# Shaping a nanobody against ThiS

The starting design was a nanobody (VHH) that lay across a largely hydrophobic strand surface and the C-terminal tail of its target, the sulfur carrier protein ThiS from Vibrio caribbeanicus. All structures and outcomes here were computed rather than measured, with each effect judged by comparing the scores of predicted interfaces.

Target sequence: MTLEKHLSSRVSERVDNNTVNILLNGESRQVHQNSSLYTLVKQEKLIDRGVVIAINNQIIPHHQWEQKLMVEGDNISIFQAIAGG

Starting nanobody: QVQLVESGGGLVRTGGSLRLSCAASGSLSSVVLTKWYRQAPGLQREWIATIVGGEPPYYASSVEGRFTGSRENEETVYLYLNNLEPEDTAVYYCEVVDIATRESYWGQGTQVTVSS

Backbone model:
Amino acid sequence: MTLEKHLSSRVSERVDNNTVNILLNGESRQVHQNSSLYTLVKQEKLIDRGVVIAINNQIIPHHQWEQKLMVEGDNISIFQAIAGG
Amino acid sequence: QVQLVESGGGLVRTGGSLRLSCAASGSLSSVVLTKWYRQAPGLQREWIATIVGGEPPYYASSVEGRFTGSRENEETVYLYLNNLEPEDTAVYYCEVVDIATRESYWGQGTQVTVSS
Repeated sequence: MTLEKHLSSRVSERVDNNTVNILLNGESRQVHQNSSLYTLVKQEKLIDRGVVIAINNQIIPHHQWEQKLMVEGDNISIFQAIAGG
Repeated sequence: QVQLVESGGGLVRTGGSLRLSCAASGSLSSVVLTKWYRQAPGLQREWIATIVGGEPPYYASSVEGRFTGSRENEETVYLYLNNLEPEDTAVYYCEVVDIATRESYWGQGTQVTVSS
């Protein structure tokens, strides 16, 4: 009984967890498994907004955004590169 | 702590060139953004350039094509000012943003004066 409850609970959580948890500027965000950084930028309406993005304190160049997949625990920071103050 | 020093300003005639530098010392992470600003007398501070490792620099439209930024090493960034006009007269400042801490550091500025 105890083992089945633990297994059943984990299965239920996995069925509901087609997402990974990331941090975006210090705030928790859920994104779909295998989502690219480009998808996140598009959802945040940041395409062509002159931003620089770092994942885990490494700058991810614009040309890599479509191929860079987000993973569980990624710490993503967005910095304004244009007209910042 | 981190200390920034801008240098390379001076008096130059219209059409002349200068090289500004932003030199940082102290405890910075290995990954930073360096931004350049200027402030002319009586005007608000204006962003003009951002130098980022791994990407081409960003420029304000007012200086694009005339100013070029480059990173020399972890501690030093240059801003090359070409084809200077009197309207470019300002105090030029650098800001360094530490990616890991998100903290900003500022220099005291360097004066650029462009004469007719």

Numbering runs sequentially along each chain and follows no antibody scheme. ThiS residues are always marked "target", and all others belong to the binder.

Target F79, on a strand, was surrounded by L33 of CDR1 and by V97, I99 and R102 of CDR3. Target I59 met the binder's V31, V52 and I99. In CDR2, E55 and Y58 hydrogen-bonded to target H62, while V52 and Y58 rested against target V52. Along the tail, K35 hydrogen-bonded to the backbone of target Q80, W47 and T50 to that of target A81, and Y37 to that of target G84.

Each step was made from, and compared with, the best design up to that point, called the parent.

## 1. G53S

G53S in CDR2 was predicted to be tolerated, with no gain, so the parent stayed. Glycine had only grazed target I59, and serine did the same. There appeared to be room for a small side chain here, but little for it to do.

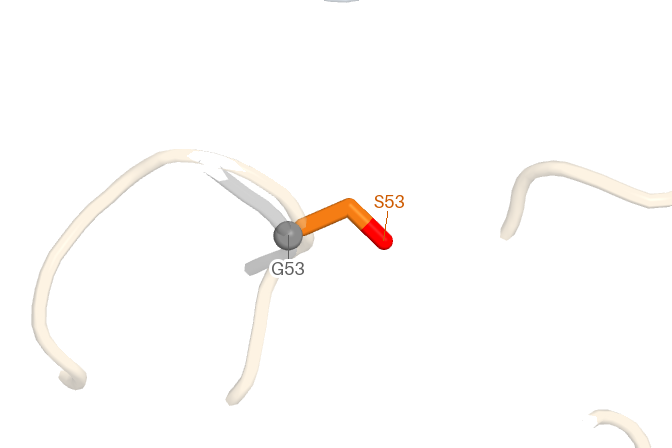
G53S, with no target residue near enough to be drawn; close-ups show the old side chain in gray, the new one in orange and any target residues in blue. Each close-up shows one of several predicted models, with close polar atoms joined by dashes; the text follows the consensus of the predictions, so the two can differ.

## 2. Y58K

Y58K was expected to hurt and was dropped. Tyrosine had lain against target V52, A81 and I82 and hydrogen-bonded to target H62. Lysine kept only the contacts with target A81 and I82. Its slender, flexible chain probably could not cover the surface that an aromatic ring had spanned.

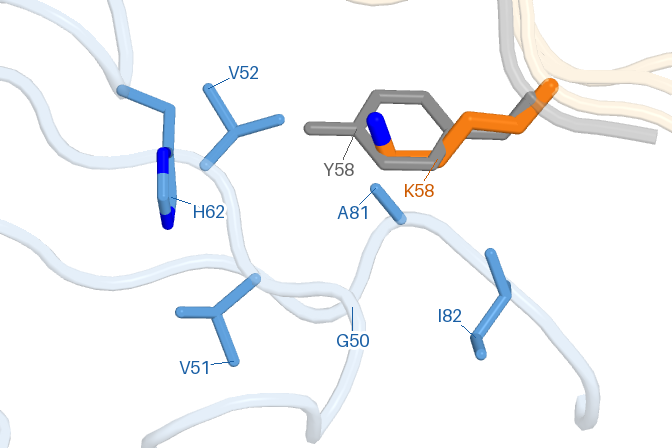
Y58K with target G50, V51, V52, H62, A81 and I82.

## 3. V52P

With V52P, the nanobody was less likely to bind, by the model, and valine was retained. The binder's valine had bridged target V52 and I59, whereas proline reached only target V52. A new hydrogen bond from Y58 to the backbone of target V51 did not make up the difference. The lost hydrophobic contact may explain the cost, as may proline's restriction of the CDR2 backbone.

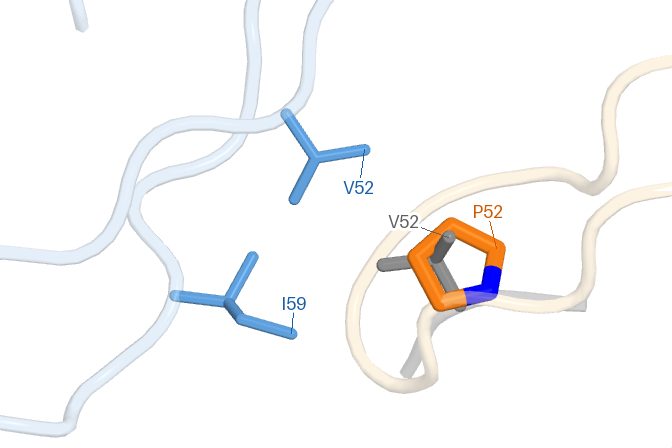
The binder's V52P beside target V52 and I59.

## 4. G53P/I99L

The pair G53P/I99L was inferior by the score and was not kept. Proline made fuller contact with target I59 than glycine had, and leucine met target I59 and F79 just as isoleucine did. Meanwhile, Y58 traded target V52 for target G50. These modest changes did not clearly explain the decline, and the step could not separate the two mutations.

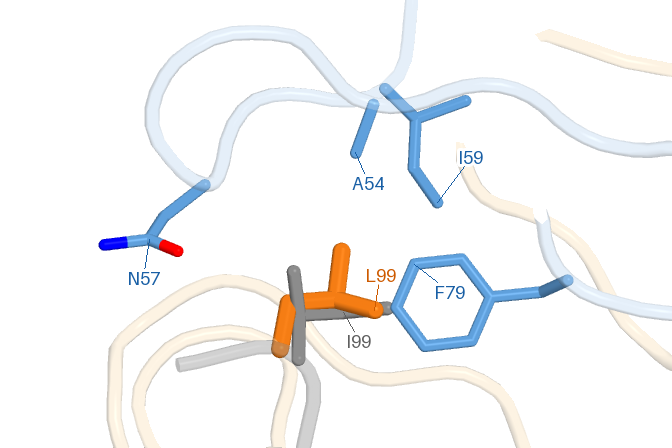
I99L with target A54, N57, I59 and F79.

## 5. V32T/I99V

V32T/I99V was predicted to be advantageous, and this variant became the parent. Position 32 had no consistent contact with the target before or after. At position 99, the smaller valine stayed against target F79 and touched target N57 in place of target I59. A compact side chain may have fitted better, or threonine may have influenced CDR1 indirectly, but neither mutation was tested alone.

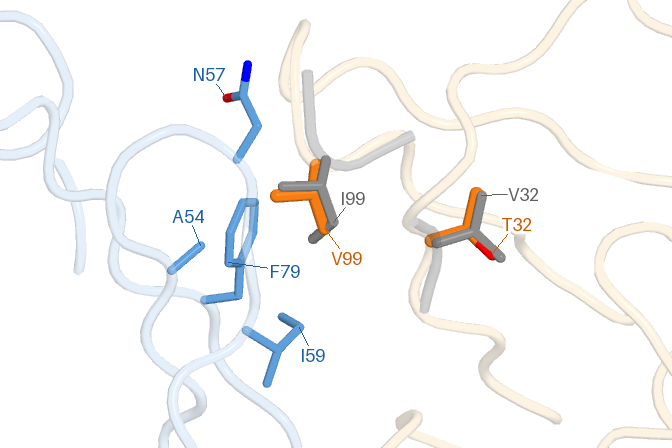
I99V and V32T, shown with target A54, N57, I59 and F79.

## 6. V99L

V99L was predicted to be harmful, so valine remained. Leucine kept target F79 and reached target A54 and I59, but gave up target N57, which V31 picked up. L33 also lost its contact with target F79.

Leucine branches farther from the backbone than valine or isoleucine, and that shape may have crowded its neighbor away from the target's ring. A residue can gain partners while the interface as a whole suffers.

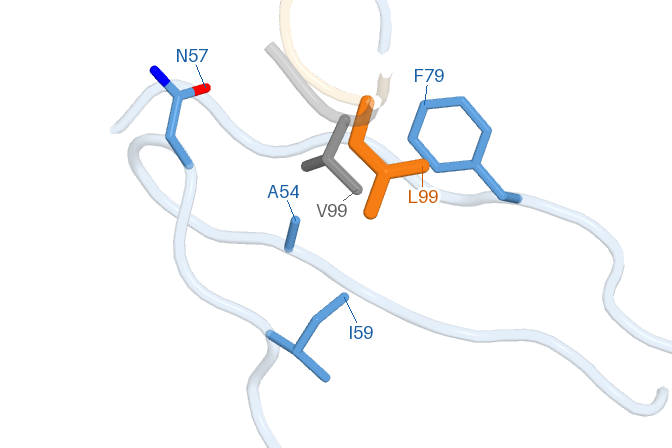
V99L among target A54, N57, I59 and F79.

## 7. R102K

R102K in CDR3 was predicted to be harmless, though it offered no advantage and was not adopted. In this parent, arginine lay along target N25 and F79 and hydrogen-bonded to target S77. Lysine preserved the interactions with target S77 and F79, and V99 gained contact with target I59. Both side chains carry a positive hydrogen-bond donor on a long stem, which plausibly let one stand in for the other.

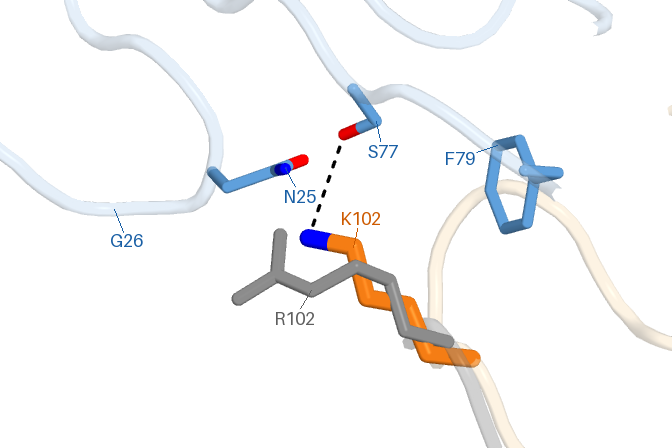
R102K with target N25, G26, S77 and F79.

## 8. V52F/V97Y

V52F/V97Y was predicted to be severely damaging and was discarded. In the parent, the binder's V52 sat against target V52 and I59, and V97 against target F79. The variant could not be placed reliably on the target, so its contacts could not be read. Large rings may have overfilled spaces suited to valine, although either mutation or both could have been responsible.

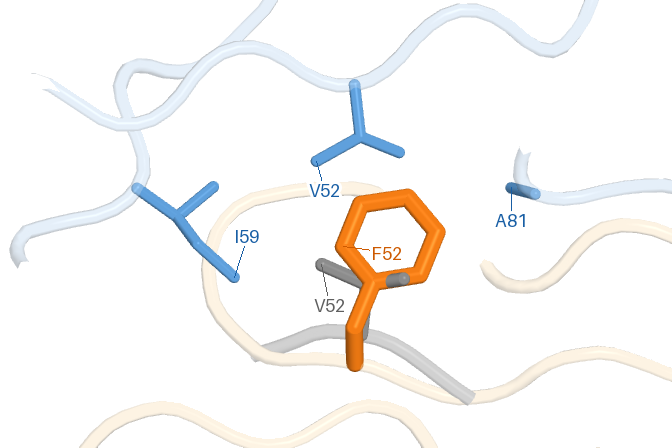
The binder's V52F with target V52, I59 and A81.

## 9. L33F

L33F in CDR1 was expected to help and was carried forward. The parent's leucine touched target V52 and F79, and phenylalanine kept both while extending to target I59. Elsewhere, V99 reached target A54, and Y58 gained contact with target G50 and a hydrogen bond to target H62, although E55 lost target P61.

Because this mutation came alone, the gain could be assigned to it. The broader ring probably covered the hydrophobic patch more completely than leucine had.

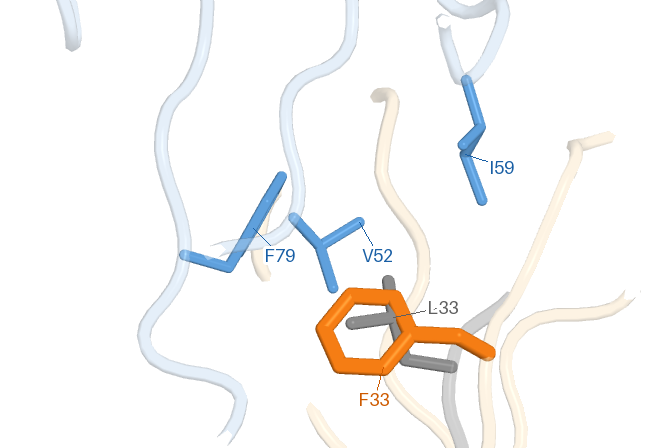
L33F with target V52, I59 and F79.

## 10. V97L/V99L/R102T

Together, V97L/V99L/R102T made the design far less likely to bind, by the model, and the parent stood. L97 still met target F79, but L99 lacked valine's contacts with target A54 and N57, and T102 no longer reached target F79. F33 lost target V52 and I59, and Y58 lost its bond to target H62, while V31 gained target N57.

As in step 6, leucine at 99 coincided with poorer packing at 33. That suggested crowding again, though the large loss could not be divided among the mutations.

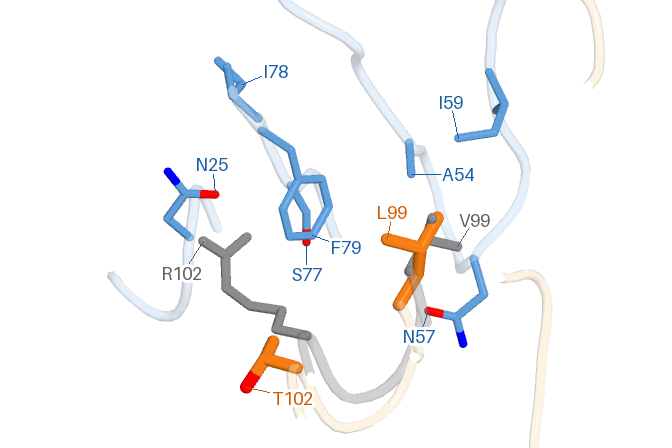
V99L and R102T with target N25, A54, N57, I59, S77 and F79.

## 11. L28I/Y58W/A100L

The combination L28I/Y58W/A100L was superior by the score and became the new parent. Tryptophan kept tyrosine's contacts with target G50, A81 and I82, added target V52, and leaned against target H62 instead of hydrogen-bonding to it. L100 touched target N56, where alanine had touched target N57. Position 28 made no lasting contact in either form. In addition, V31 settled against target N57 and bonded to it through its own backbone, and R102 gained packing against target S77.

The wider aromatic surface at 58 was a plausible contributor, but no variant isolated it.

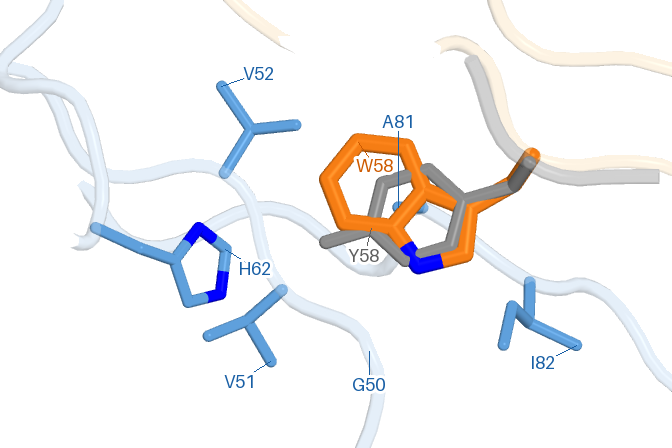
Y58W with target G50, V51, V52, H62, A81 and I82.

## 12. V31N

V31N was expected to hurt badly, and it was rejected. Valine had contacted target N57 and I59, with its backbone hydrogen-bonded to target N57. Asparagine still touched target N57 but lost both that bond and target I59. L100 moved from target N56 to target N57, and R102 lost packing against target S77 while gaining a bond to target N25.

A polar amide is a poor partner for isoleucine, and losing the hydrophobic contact may also have unsettled the CDR1 backbone.

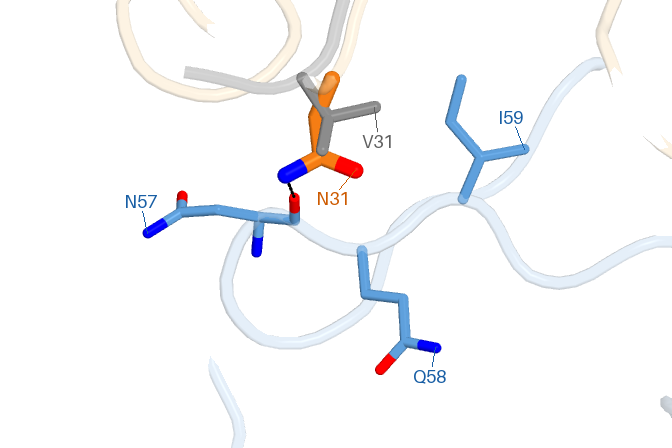
V31N beside target N57, Q58 and I59.

## 13. S30T/R102N

S30T/R102N was predicted to be very harmful, leaving the parent in place. Serine had only brushed target N57, and threonine made no consistent contact. Asparagine at 102 lost arginine's interactions with target N25 and S77 and scarcely reached target F79. The binder's V31 also lost its bond to target N57, V99 its contact with that residue, and L100 its contact with target N56.

Asparagine was probably too short for arginine's role, but S30T may have shared in the loss.

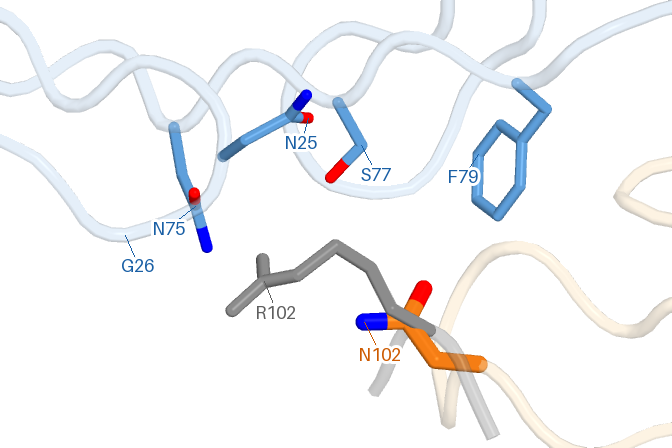
R102N with target N25, G26, N75, S77 and F79.

## 14. S29E

S29E was predicted to be neutral, so serine was kept. Both side chains merely skimmed target N57, and W58 lost contact with target H62 at no evident cost. Position 29 probably lay at the rim of the interface, where a new charge could remain in water.

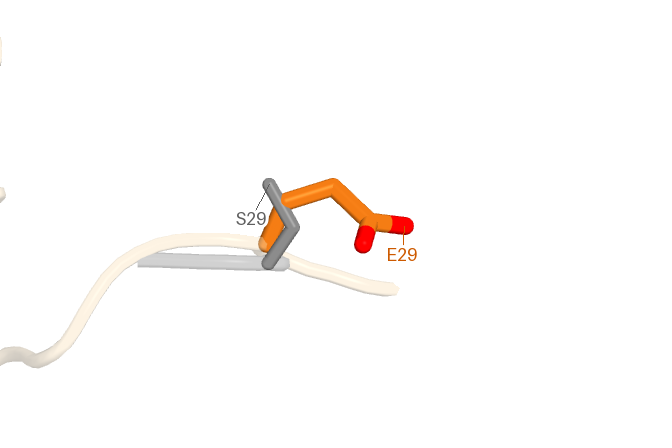
S29E, with no target residue close enough to appear.

## 15. R102A

R102A was predicted to be damaging, and arginine stayed. Alanine still touched target F79 but lost target N25 and S77, including the hydrogen bond. W58 also lost target H62, although that change had been tolerated in step 14. Set beside the lysine of step 7, this result suggested that position 102 benefited from a long side chain with a polar tip.

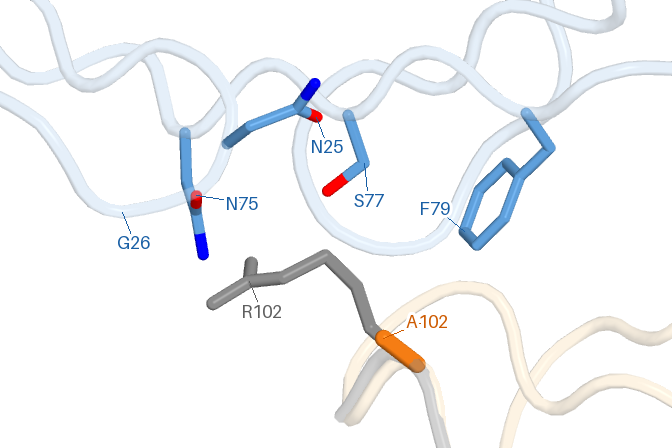
R102A with target N25, G26, N75, S77 and F79.

## 16. F33E

F33E was far inferior by the score and was set aside. Phenylalanine had covered target V52, I59 and F79, whereas the glutamate variant gave no trustworthy arrangement of the complex. Burying a carboxylate against nonpolar side chains strips away its water without supplying a partner. That penalty, together with the missing ring, probably explained why glutamate fared so differently here than at position 29.

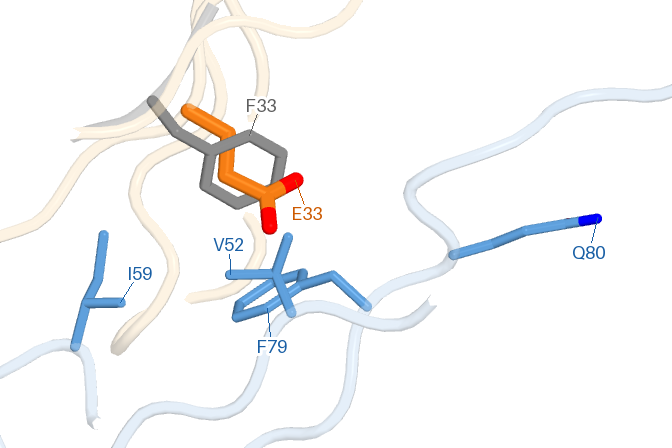
F33E, laid onto the parent's pose, with target V52, I59, F79 and Q80.

## 17. V31T/K35Y/R102H

V31T/K35Y/R102H left the nanobody much less likely to bind, by the model, and was not carried forward. The binder shifted on the target. Lysine's bond to the backbone of target Q80 gave way to tyrosine's bonds to the backbone of target G50 and A81, with the ring against all of these residues. Y37 gained contacts with target A81 and I82, but W47 lost its bond to target A81 and its packing against target I82 and A83.

T31 only grazed target N57 and I59, without the backbone bond, while H102 kept target F79 and the bond to target S77 but lost target N25. The new contacts apparently failed to replace the old arrangement, and no single mutation could be blamed.

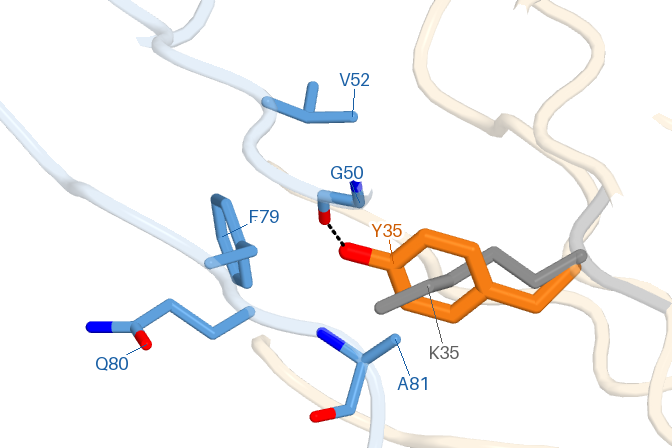
K35Y, with the parent laid onto the new pose, alongside target G50, V52, F79, Q80 and A81.

## The resulting design

The best design overall came from step 11. It carried L28I/V32T/L33F/Y58W/I99V/A100L, accumulated in steps 5, 9 and 11. It was far superior to the start by the score, and its interface was predicted with confidence.

Final nanobody: QVQLVESGGGLVRTGGSLRLSCAASGSISSVTFTKWYRQAPGLQREWIATIVGGEPPWYASSVEGRFTGSRENEETVYLYLNNLEPEDTAVYYCEVVDVLTRESYWGQGTQVTVSS

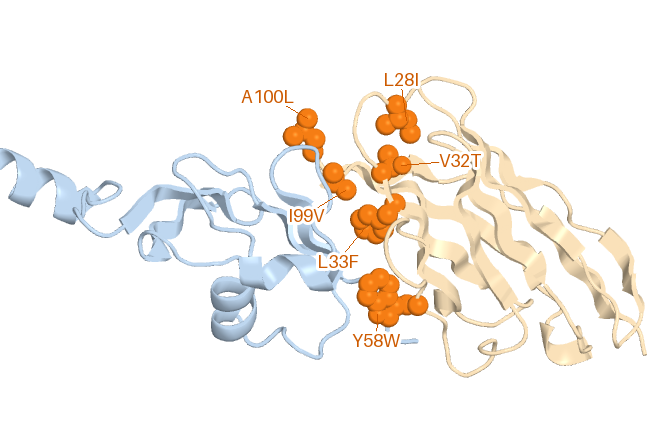
The whole final complex, with the target in pale blue, the binder in pale orange and the side chains that differ from the start as orange spheres.

## What this target wants from a binder

The predictions favored close hydrophobic cover of target V52, I59 and F79. Phenylalanine at binder position 33 provided it best among the residues tried, supported by compact valines at 31, 52, 97 and 99. Position 58 favored an aromatic ring reaching from target H62 to the tail, with tryptophan in the best design.

Polar contacts bordered this patch. Position 102 favored arginine or lysine, long enough to lie along target F79 and bond to target S77. The final model also kept K35, W47 and T50 bonded to the backbone of target Q80 and A81, and E55 bonded to target H62, though none of these binder residues was tested alone. Rim positions 29 and 53 accepted glutamate and serine, respectively, without benefit.

The predictions argued against glutamate at 33, asparagine at 31, proline at 52, lysine at 58, leucine at 99 and a short side chain at 102. They also disfavored aromatic rings placed together at 52 and 97, so added bulk seemed useful only where the target left room for it.